# Side-chain substitutions in a minibinder against the thioesterase YigI

The target was the medium/long-chain acyl-CoA thioesterase YigI from Bacillales: MAIDRAALLKLLNSPRYHQFLDLELEELGEDSIKLRLPFKEDFLGDEAGTYIHGGIIASLIDIAGDFALITSFGRGLPTIDLRIDYLRPALKEDLIASAVVVKKGRTLGISDITITNEAGQKIAIGRGLYSTAAPKGNH

The starting design was a minibinder of 86 residues: GREERIQETLKKLKETEEELVDLRKQTGLAQFNEAIDDDGPIGIAAVGAYEAQKSTPENKALFAQIEELRFYLRALKAILYALKRQ

Predicted complex (target, then binder):
């Protein structure tokens, strides 16, 4: 069941933390999403101001993985686990997250995520595990 | 009322995001966003091609438009957040 683009944008832009990240929606597929993280000085993680903080990259991976699954489930899904391999330092540049759904199970959803810079250099890869179990209360 | 303003803001946000995607497509740079697993000569050449295309006068003009649209987009997101907090 595909979520309409306006509804997805409402979800993407509702949390205050997502306002801080200022994510842009570049592509939306049935089982995939592409998000852009515009560079901001606030994302720098080292004293010299050279590299984007690994926690920002982790946030991007987590959100992209979740939102690739939200297109099928229509609601936010709690993160169970997140595995990240950092492959290349991220400089003062926009980052692009491409997430694809690997599994849409009754209780578990899995997404694979790749982060690149605009030139296509791979910055990080990740896998997110999310709970697709029905919300408590009516089940 | 507030809900109508929320829906109006979401519509503008959607339209603005779609325009931004279209401007980025016009740059011809989306082809470079696909991951390159090779740090050898092919990967180095691809980065160089990206930088050369990014630097054309046409793309510099498009990036200026993109930045103006990003500013408007941020304003729409701030309005949306304020409306939902009230």
């Amino acid at each position: 069941m595909a979520i309409d683009r306006a509804a997805l944008l409402k979800l993407l832009n509702s949390p205050r933390y997502h306002q801080f990240l200022d994510l842009e929606l570049e592509e939306l597929g049935e089982d995939s999403i592409k998000l852009r993280l515009p560079f901001k000085e606030d994302f720098l993680g080292d004293e010299a101001g050279t590299y984007i903080h690994g926690g920002i990259i982790a946030s991007l991976i987590d959100i992209a993985g979740d939102f690739a699954l939200i297109t099928s489930f229509g609601r936010g899904l709690p993160t169970i686990d997140l595995r990240i391999d950092y492959l290349r330092p991220a400089l003062k540049e926009d980052l692009i997250a491409s997430a694809v759904v690997v599994k849409k199970g009754r209780t578990l959803g899995i997404s694979d995520i790749t982060i690149t810079n605009e030139a296509g250099q791979k910055i990080a890869i990740g896998r997110g595990l999310y709970s697709t179990a029905a919300p408590k209360g009516n089940h | 009322g507030r809900e109508e303003r929320i829906q109006e803001t979401l519509k503008k946000l959607k339209e603005t995001e779609e325009e931004l995607v279209d401007l980025r497509k016009q740059t011809g740079l989306a082809q470079f966003n696909e991951a390159i697993d090779d740090d050898g000569p092919i990967g180095i050449a691809a980065v160089g091609a990206y930088e050369a295309q990014k630097s054309t006068p046409e793309n510099k003009a498009l990036f200026a438009q993109i930045e103006e649209l990003r500013f408007y987009l941020r304003a729409l997101k701030a309005i949306l957040y304020a409306l939902k907090r009230q």

The site spanned three neighbouring parts of the target: a helical region that included Ala6, Leu9 and Lys10, an acidic stretch bearing Asp22, Glu24 and Glu26, and a loop running from Glu118 to Lys122. Binder helices 1 and 4 lay against the first two parts, while helices 2 and 3 met the loop. All structures and effects on binding were computed, and none was measured.

Each mutant carried several substitutions in the binder and was compared with the reference, the best design up to that point. The starting design was the first reference.

1. Leu13Tyr, Val21Lys and Val47Ser together gave a much lower predicted affinity. In the reference, binder Leu13 rested on target Leu9, Val21 on target Glu26, and Val47 on target Ala119 and Gln121. The mutant could not be placed reliably on the target, so its contacts were unknown. Exchanging three aliphatic side chains for a bulkier, a charged and a small polar one may have disturbed packing across the site. The reference was retained.

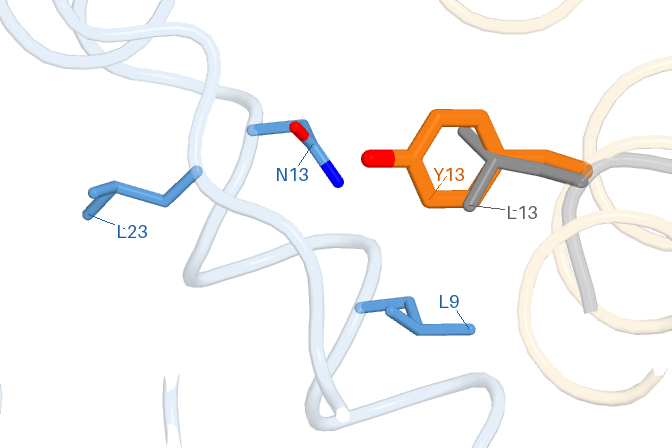
Binder Leu13Tyr overlaid on the reference pose, with the old side chain in gray, the new one in orange and target Leu9, Asn13 and Leu23 in blue. The close-ups each come from a single predicted structure, whose polar contacts are dashed; the text counts only contacts that most of the models share.

2. The combination of Leu13Met, Glu17Lys and Arg24Lys was predicted to weaken binding greatly and was set aside. Binder Leu13 and Glu17 had both touched target Leu9, while Arg24 had formed salt bridges with target Glu24 and Glu26. No dependable complex emerged for the mutant. Lysine keeps the charge of arginine but lacks the broad guanidinium group that readily spans two carboxylates. That difference, or the charge reversal at position 17, could have contributed.

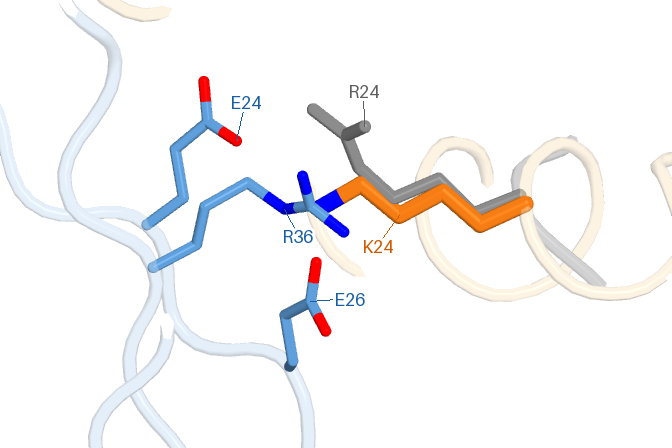
Binder Arg24Lys superimposed on the reference pose beside target Glu24, Glu26 and Arg36.

3. The mutant carrying Leu20Tyr and Tyr50Arg underperformed in silico by a wide margin. Binder Leu20 had lain against target Glu24, and the Tyr50 ring had covered target Glu118 and Ala119. An arginine near a glutamate might seem attractive, but a flexible, charged chain may be a poor replacement for an aromatic packing surface. Tyrosine could also have crowded position 20. The mutant's position was too uncertain to test either idea, and neither substitution was kept.

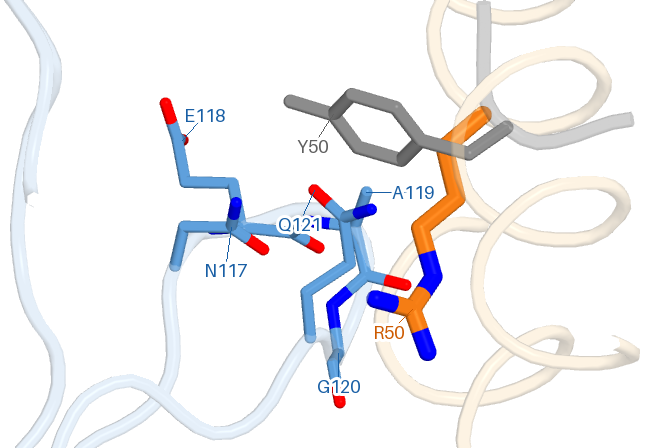
Binder Tyr50Arg laid onto the reference pose along the target segment from Asn117 to Gln121.

4. With Phe32Tyr, Ile36Ala and Tyr50Ala, predicted affinity was far lower. All three original residues had met the target loop: binder Phe32 and Tyr50 packed against target Ala119, and the backbones of Phe32 and Ile36 were hydrogen-bonded to that of target Gly120. Removing one ring and adding a hydroxyl to the other may have unsettled this arrangement, although there was no trustworthy model of the new interface. The reference stood.

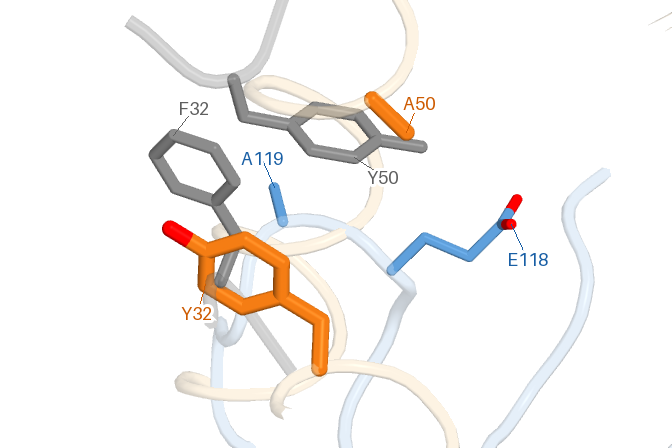
Binder Phe32Tyr and Tyr50Ala overlaid on the reference pose near target Glu118 and Ala119.

5. Pairing Asn33Tyr with Tyr50Ala was also predicted to weaken binding severely, and the pair was dropped. Binder Asn33 had touched target Ile96 and made hydrogen bonds with target Thr116 and the Glu118 backbone. Tyrosine would be unlikely to reproduce the geometry of that small amide. The mutant's binding mode was unresolved. Loss of Tyr50 was common to mutants 3 to 5, which suggested a role for its ring without isolating one.

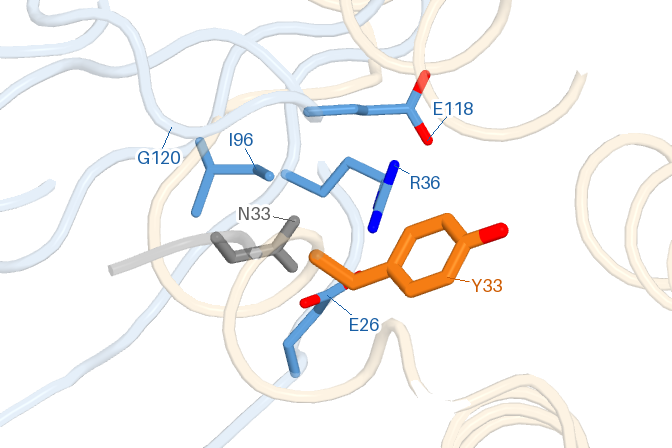
Binder Asn33Tyr placed on the reference pose among target Glu26, Arg36, Ile96, Glu118 and Gly120.

6. Asn33Asp, Val47Glu and Arg74His produced a mutant that greatly underperformed in silico. Binder Arg74 had formed a salt bridge with target Asp22, which the shorter and mostly neutral histidine would be unlikely to maintain. Binder Asn33 and Val47 had contacted the loop bearing target Glu118, where added negative charge might be repelled. Both explanations remained inferences, since the mutant adopted no convincing orientation. It was not carried forward.

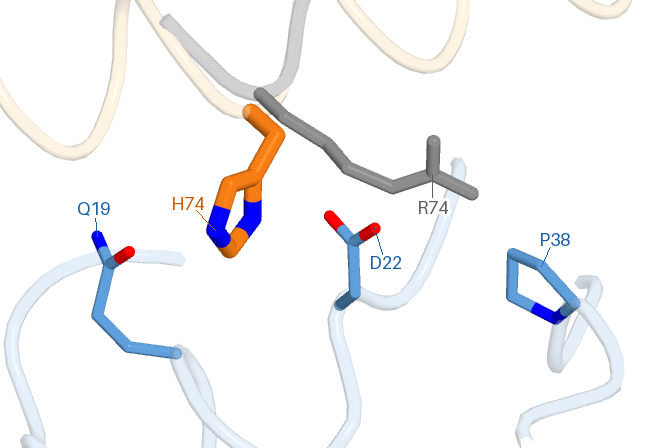
Binder Arg74His superimposed on the reference pose with target Gln19, Asp22 and Pro38.

7. Glu17Asp with Ile36Ala gave a higher predicted affinity. Binder Asp17 kept the contact with target Leu9 and added a salt bridge to target Arg5. Ala36 preserved the hydrogen bond to target Gly120, which joined two backbones and so did not require the isoleucine side chain. The new charge pair and the smaller residue beside the loop were both plausible contributors. This mutant became the reference.

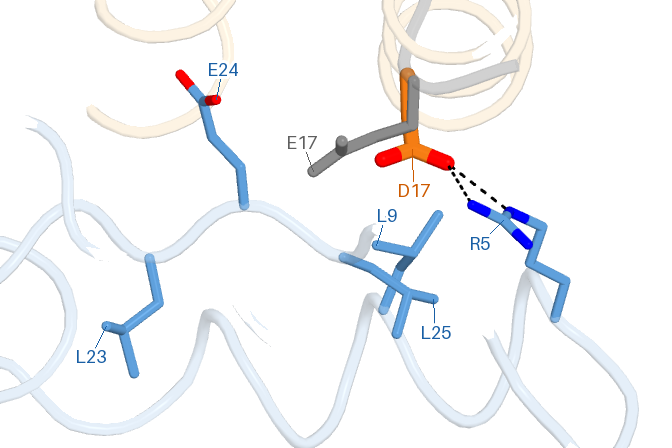
Binder Glu17Asp with target Arg5, Leu9, Leu23, Glu24 and Leu25.

8. Val21Thr and Lys54Tyr were predicted to weaken binding sharply. Binder Val21 had packed against target Glu26, whereas Lys54 had only grazed target Glu118. Threonine adds polarity to a valine-like shape, and tyrosine replaces a positive charge with a ring. The modest original contacts did not explain so large an effect, and the mutant could not be positioned with confidence. The reference remained mutant 7.

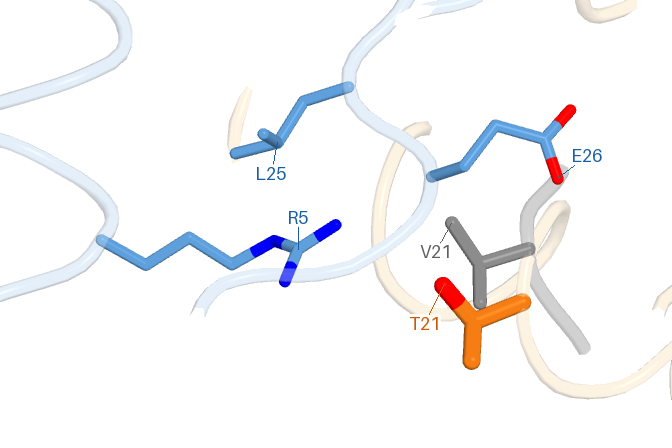
Binder Val21Thr laid onto the reference pose near target Arg5, Leu25 and Glu26.

9. The Leu10Pro and Ala36Glu mutant underperformed in silico and was discarded. Binder Leu10 had leaned on target Lys10 and Ala36 had bonded to the backbone of target Gly120, but neither replacement held a consistent contact. Binder Glu34 also came near the like charge of target Glu27. Proline lacks the amide hydrogen needed within a helix, so distortion of helix 1 may have added to these losses.

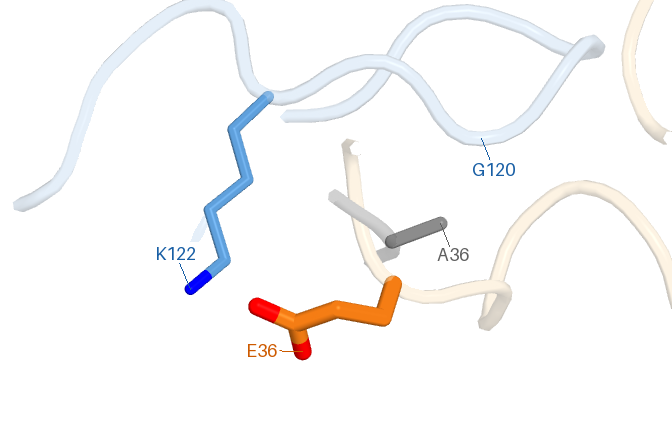
Binder Ala36Glu with target Gly120 and Lys122.

10. Asp17Glu, Glu18Tyr and Ala36Gln left predicted affinity essentially unchanged. Binder residue 17 traded its salt bridge with target Arg5 and its contact with target Leu9 for a hydrogen bond to the backbone of target Leu25. Tyr18 packed against target Arg5, which Glu18 had scarcely reached, and binder Lys14 shifted from target Ala6 to the same arginine. Gln36 kept the bond to target Gly120 and added one to the backbone of target Ala119. Gains and losses apparently balanced, and the reference was not replaced.

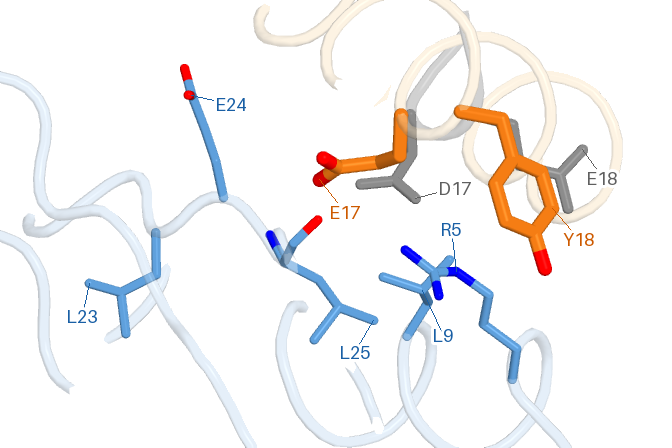
Binder Asp17Glu and Glu18Tyr with target Arg5, Leu9 and Leu23 to Leu25.

11. When Leu13Tyr was combined with Lys77Leu, predicted affinity was much lower. Binder Lys77 had touched target Asn13, paired with target Asp22 and hydrogen-bonded to the backbone of target Leu23. Leucine can make neither polar interaction. However, tyrosine at position 13, facing target Leu9, had also appeared in mutant 1 and may have shared responsibility. No reliable complex was obtained, and both substitutions were abandoned.

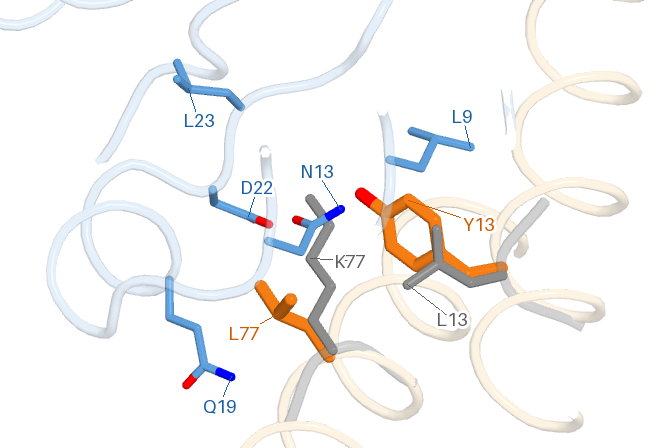
Binder Lys77Leu and Leu13Tyr overlaid on the reference pose with target Leu9, Asn13, Gln19, Asp22 and Leu23.

12. Arg24Glu together with Ala36His was predicted to weaken binding by a large amount, leaving the reference in place. Binder Arg24 had bridged target Glu24 and Glu26, despite lying close to target Arg36. A glutamate there would face two carboxylates, making repulsion a likely explanation. Histidine might also have disturbed the backbone bond between binder residue 36 and target Gly120, but the mutant's own contacts could not be established.

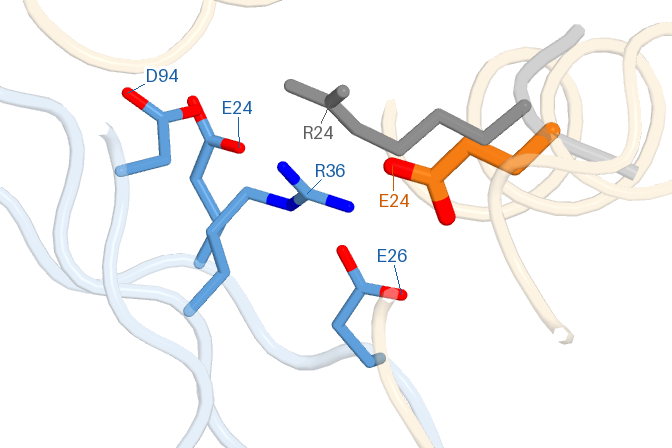
Binder Arg24Glu placed on the reference pose beside target Glu24, Glu26, Arg36 and Asp94.

13. The mutant with Lys14Gly and Ala36Asn outperformed the reference in silico. Local contacts did not account for this: binder Lys14 had packed against target Ala6 and Ala36 had bonded to target Gly120, whereas both replacements merely brushed the target. Elsewhere, binder Leu10 gained contact with target Leu9 and Leu73 with target Glu24. The salt bridge to target Arg5 passed to binder Glu18 from Asp17, which also lost its packing on target Leu9. A small resettling of the binder may therefore have been responsible. Both substitutions entered the reference.

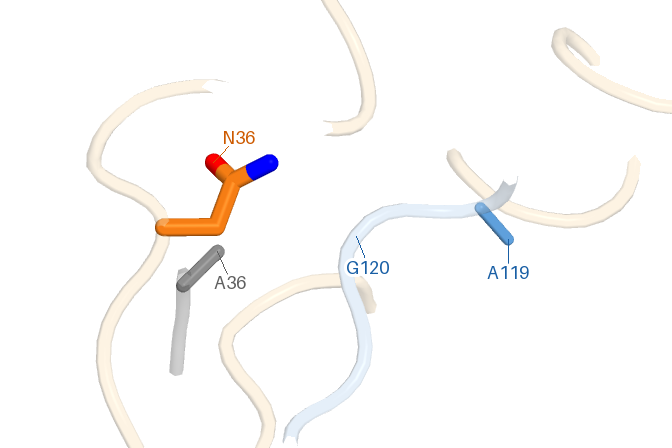
Binder Ala36Asn with target Ala119 and Gly120.

14. Leu29Met, Tyr50Val and Tyr81Phe lowered predicted affinity and were not kept. Binder residue 29 made only marginal contact with target Glu118 in either form. Val50 still reached target Ala119 but lost the packing that tyrosine had made on target Glu118. Phe81 stayed against target Arg16 and Gln19 but, lacking a hydroxyl, gave up the hydrogen bond to that arginine. Either loss could have mattered.

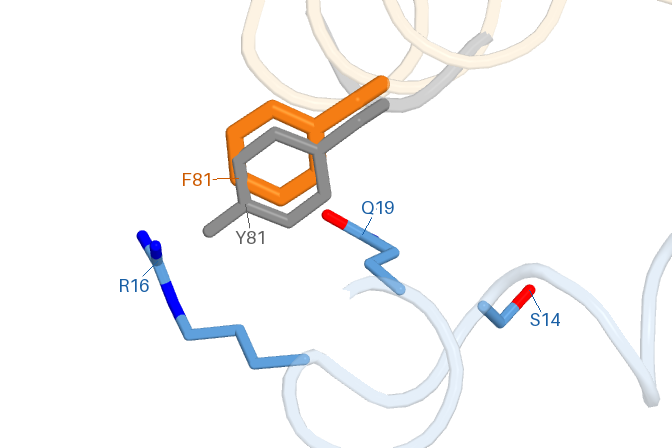
Binder Tyr81Phe with target Ser14, Arg16 and Gln19.

15. Asp17Glu and Leu20Met were predicted to strengthen binding greatly. Binder Asp17 had been only loosely engaged in the reference. Glu17, longer by one methylene group, formed a salt bridge with target Arg5, packed against target Glu24 and Leu25, and hydrogen-bonded to the backbone of the latter. Met20, like the leucine before it, hardly touched target Glu24. Other contacts shifted in both directions, with binder Glu3 gaining a salt bridge to target Lys10 and Tyr50 losing its packing on target Glu118. The contacts pointed to Glu17, but the same substitution had brought no net gain in mutant 10, so any benefit probably depended on the surrounding residues. This mutant became the reference.

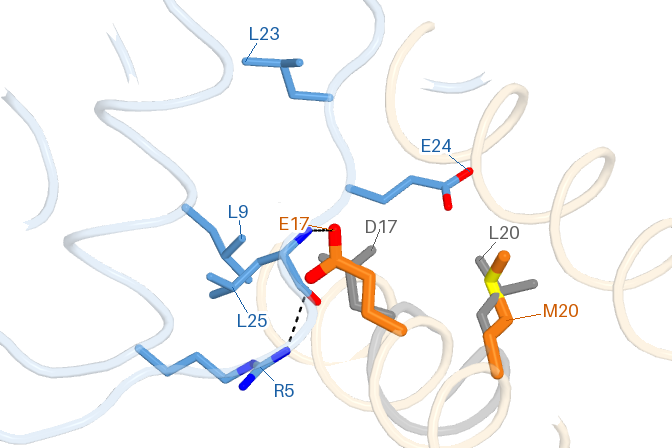
Binder Asp17Glu and Leu20Met with target Arg5, Leu9 and Leu23 to Leu25.

16. With Leu13Met, Asn36Ala and Lys84Leu, the binder outperformed the reference in silico. Met13 made lighter contact with target Leu9 than leucine had. Ala36 lost the asparagine's hydrogen bond to the backbone of target Ala119 but kept the packing there and its own backbone bond to target Gln121. Leu84 stayed against target Ser14, without the lysine's hydrogen bonds to that residue and target Lys10. These losses may have been outweighed elsewhere, as binder Asn33 bonded to the backbone of target Ala119, Tyr50 regained its packing on target Glu118, and Arg85 bonded to target Gln19. All three substitutions were carried forward.

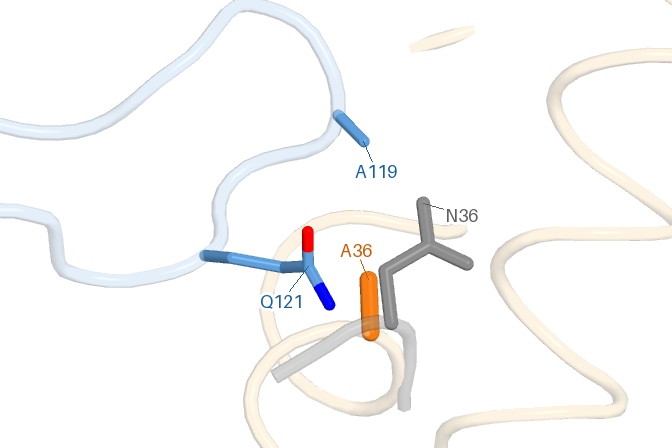
Binder Asn36Ala with target Ala119 and Gln121.

17. Leu10Trp with Glu18Tyr gave a lower predicted affinity. Binder Leu10 had nestled among target Ala6, Leu9 and Lys10, and the larger tryptophan exchanged the first of these for target Asn13. Tyr18 lost the salt bridge and most of the contact that glutamate had made with target Arg5. The salt bridge between binder Glu3 and target Lys10 also disappeared. The added aromatic surface seemed not to compensate for the lost charge pairs, and the reference was retained.

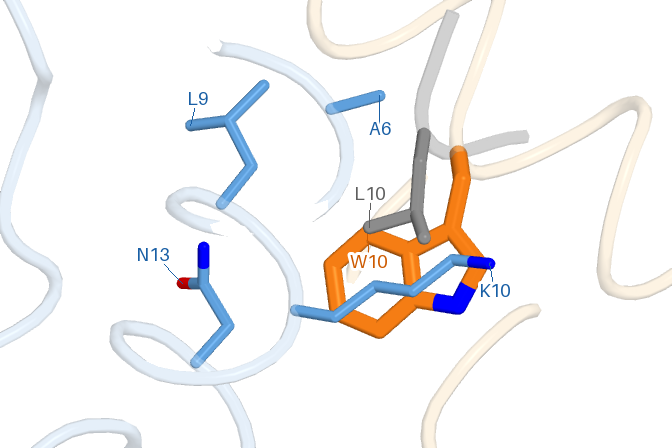
Binder Leu10Trp with target Ala6, Leu9, Lys10 and Asn13.

The best design overall was mutant 16: GREERIQETLKKMGETEEEMVDLRKQTGLAQFNEAADDDGPIGIAAVGAYEAQKSTPENKALFAQIEELRFYLRALKAILYALLRQ

It differed from the start by Leu13Met, Lys14Gly, Leu20Met, Ile36Ala and Lys84Leu, position 17 having returned to glutamate. Its predicted affinity was far higher than that of the starting design, and its interface was modelled with confidence.

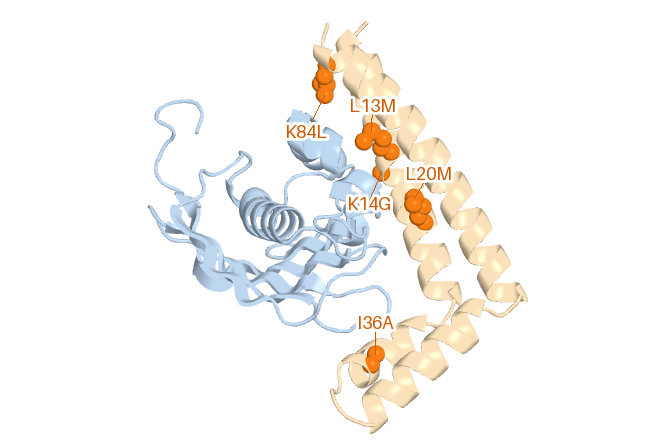
The whole final complex, with the target in pale blue, the binder in pale orange and the side chains that differ from the start as orange spheres.

Taken together, the predictions favored a binder that matched the charges of the site, although no substitution was tested alone. The acidic stretch was best met by long basic side chains, with binder Arg24 facing target Glu26, Arg70 facing target Glu24 and nearby Asp94, and Arg74 and Lys77 facing target Asp22. The helical region suited glutamates at binder positions 17 and 18 for target Arg5 and at position 3 for target Lys10, with leucine at position 10 supplying the packing.

At the target loop, the favored design kept binder Tyr50 over target Glu118 and Ala119, Asn33 for hydrogen bonding to the backbone, and Asp37 and Asp39 for the charges of target Lys122 and nearby Arg88. Alanine sufficed at binder position 36, where much of the contact came from the backbone. The predictions disfavored combinations that replaced binder Arg24, Arg74 or Lys77, removed the Tyr50 ring, altered Val21, Asn33 or Val47, put proline in helix 1, or introduced large aromatic residues at positions 10, 13 or 20.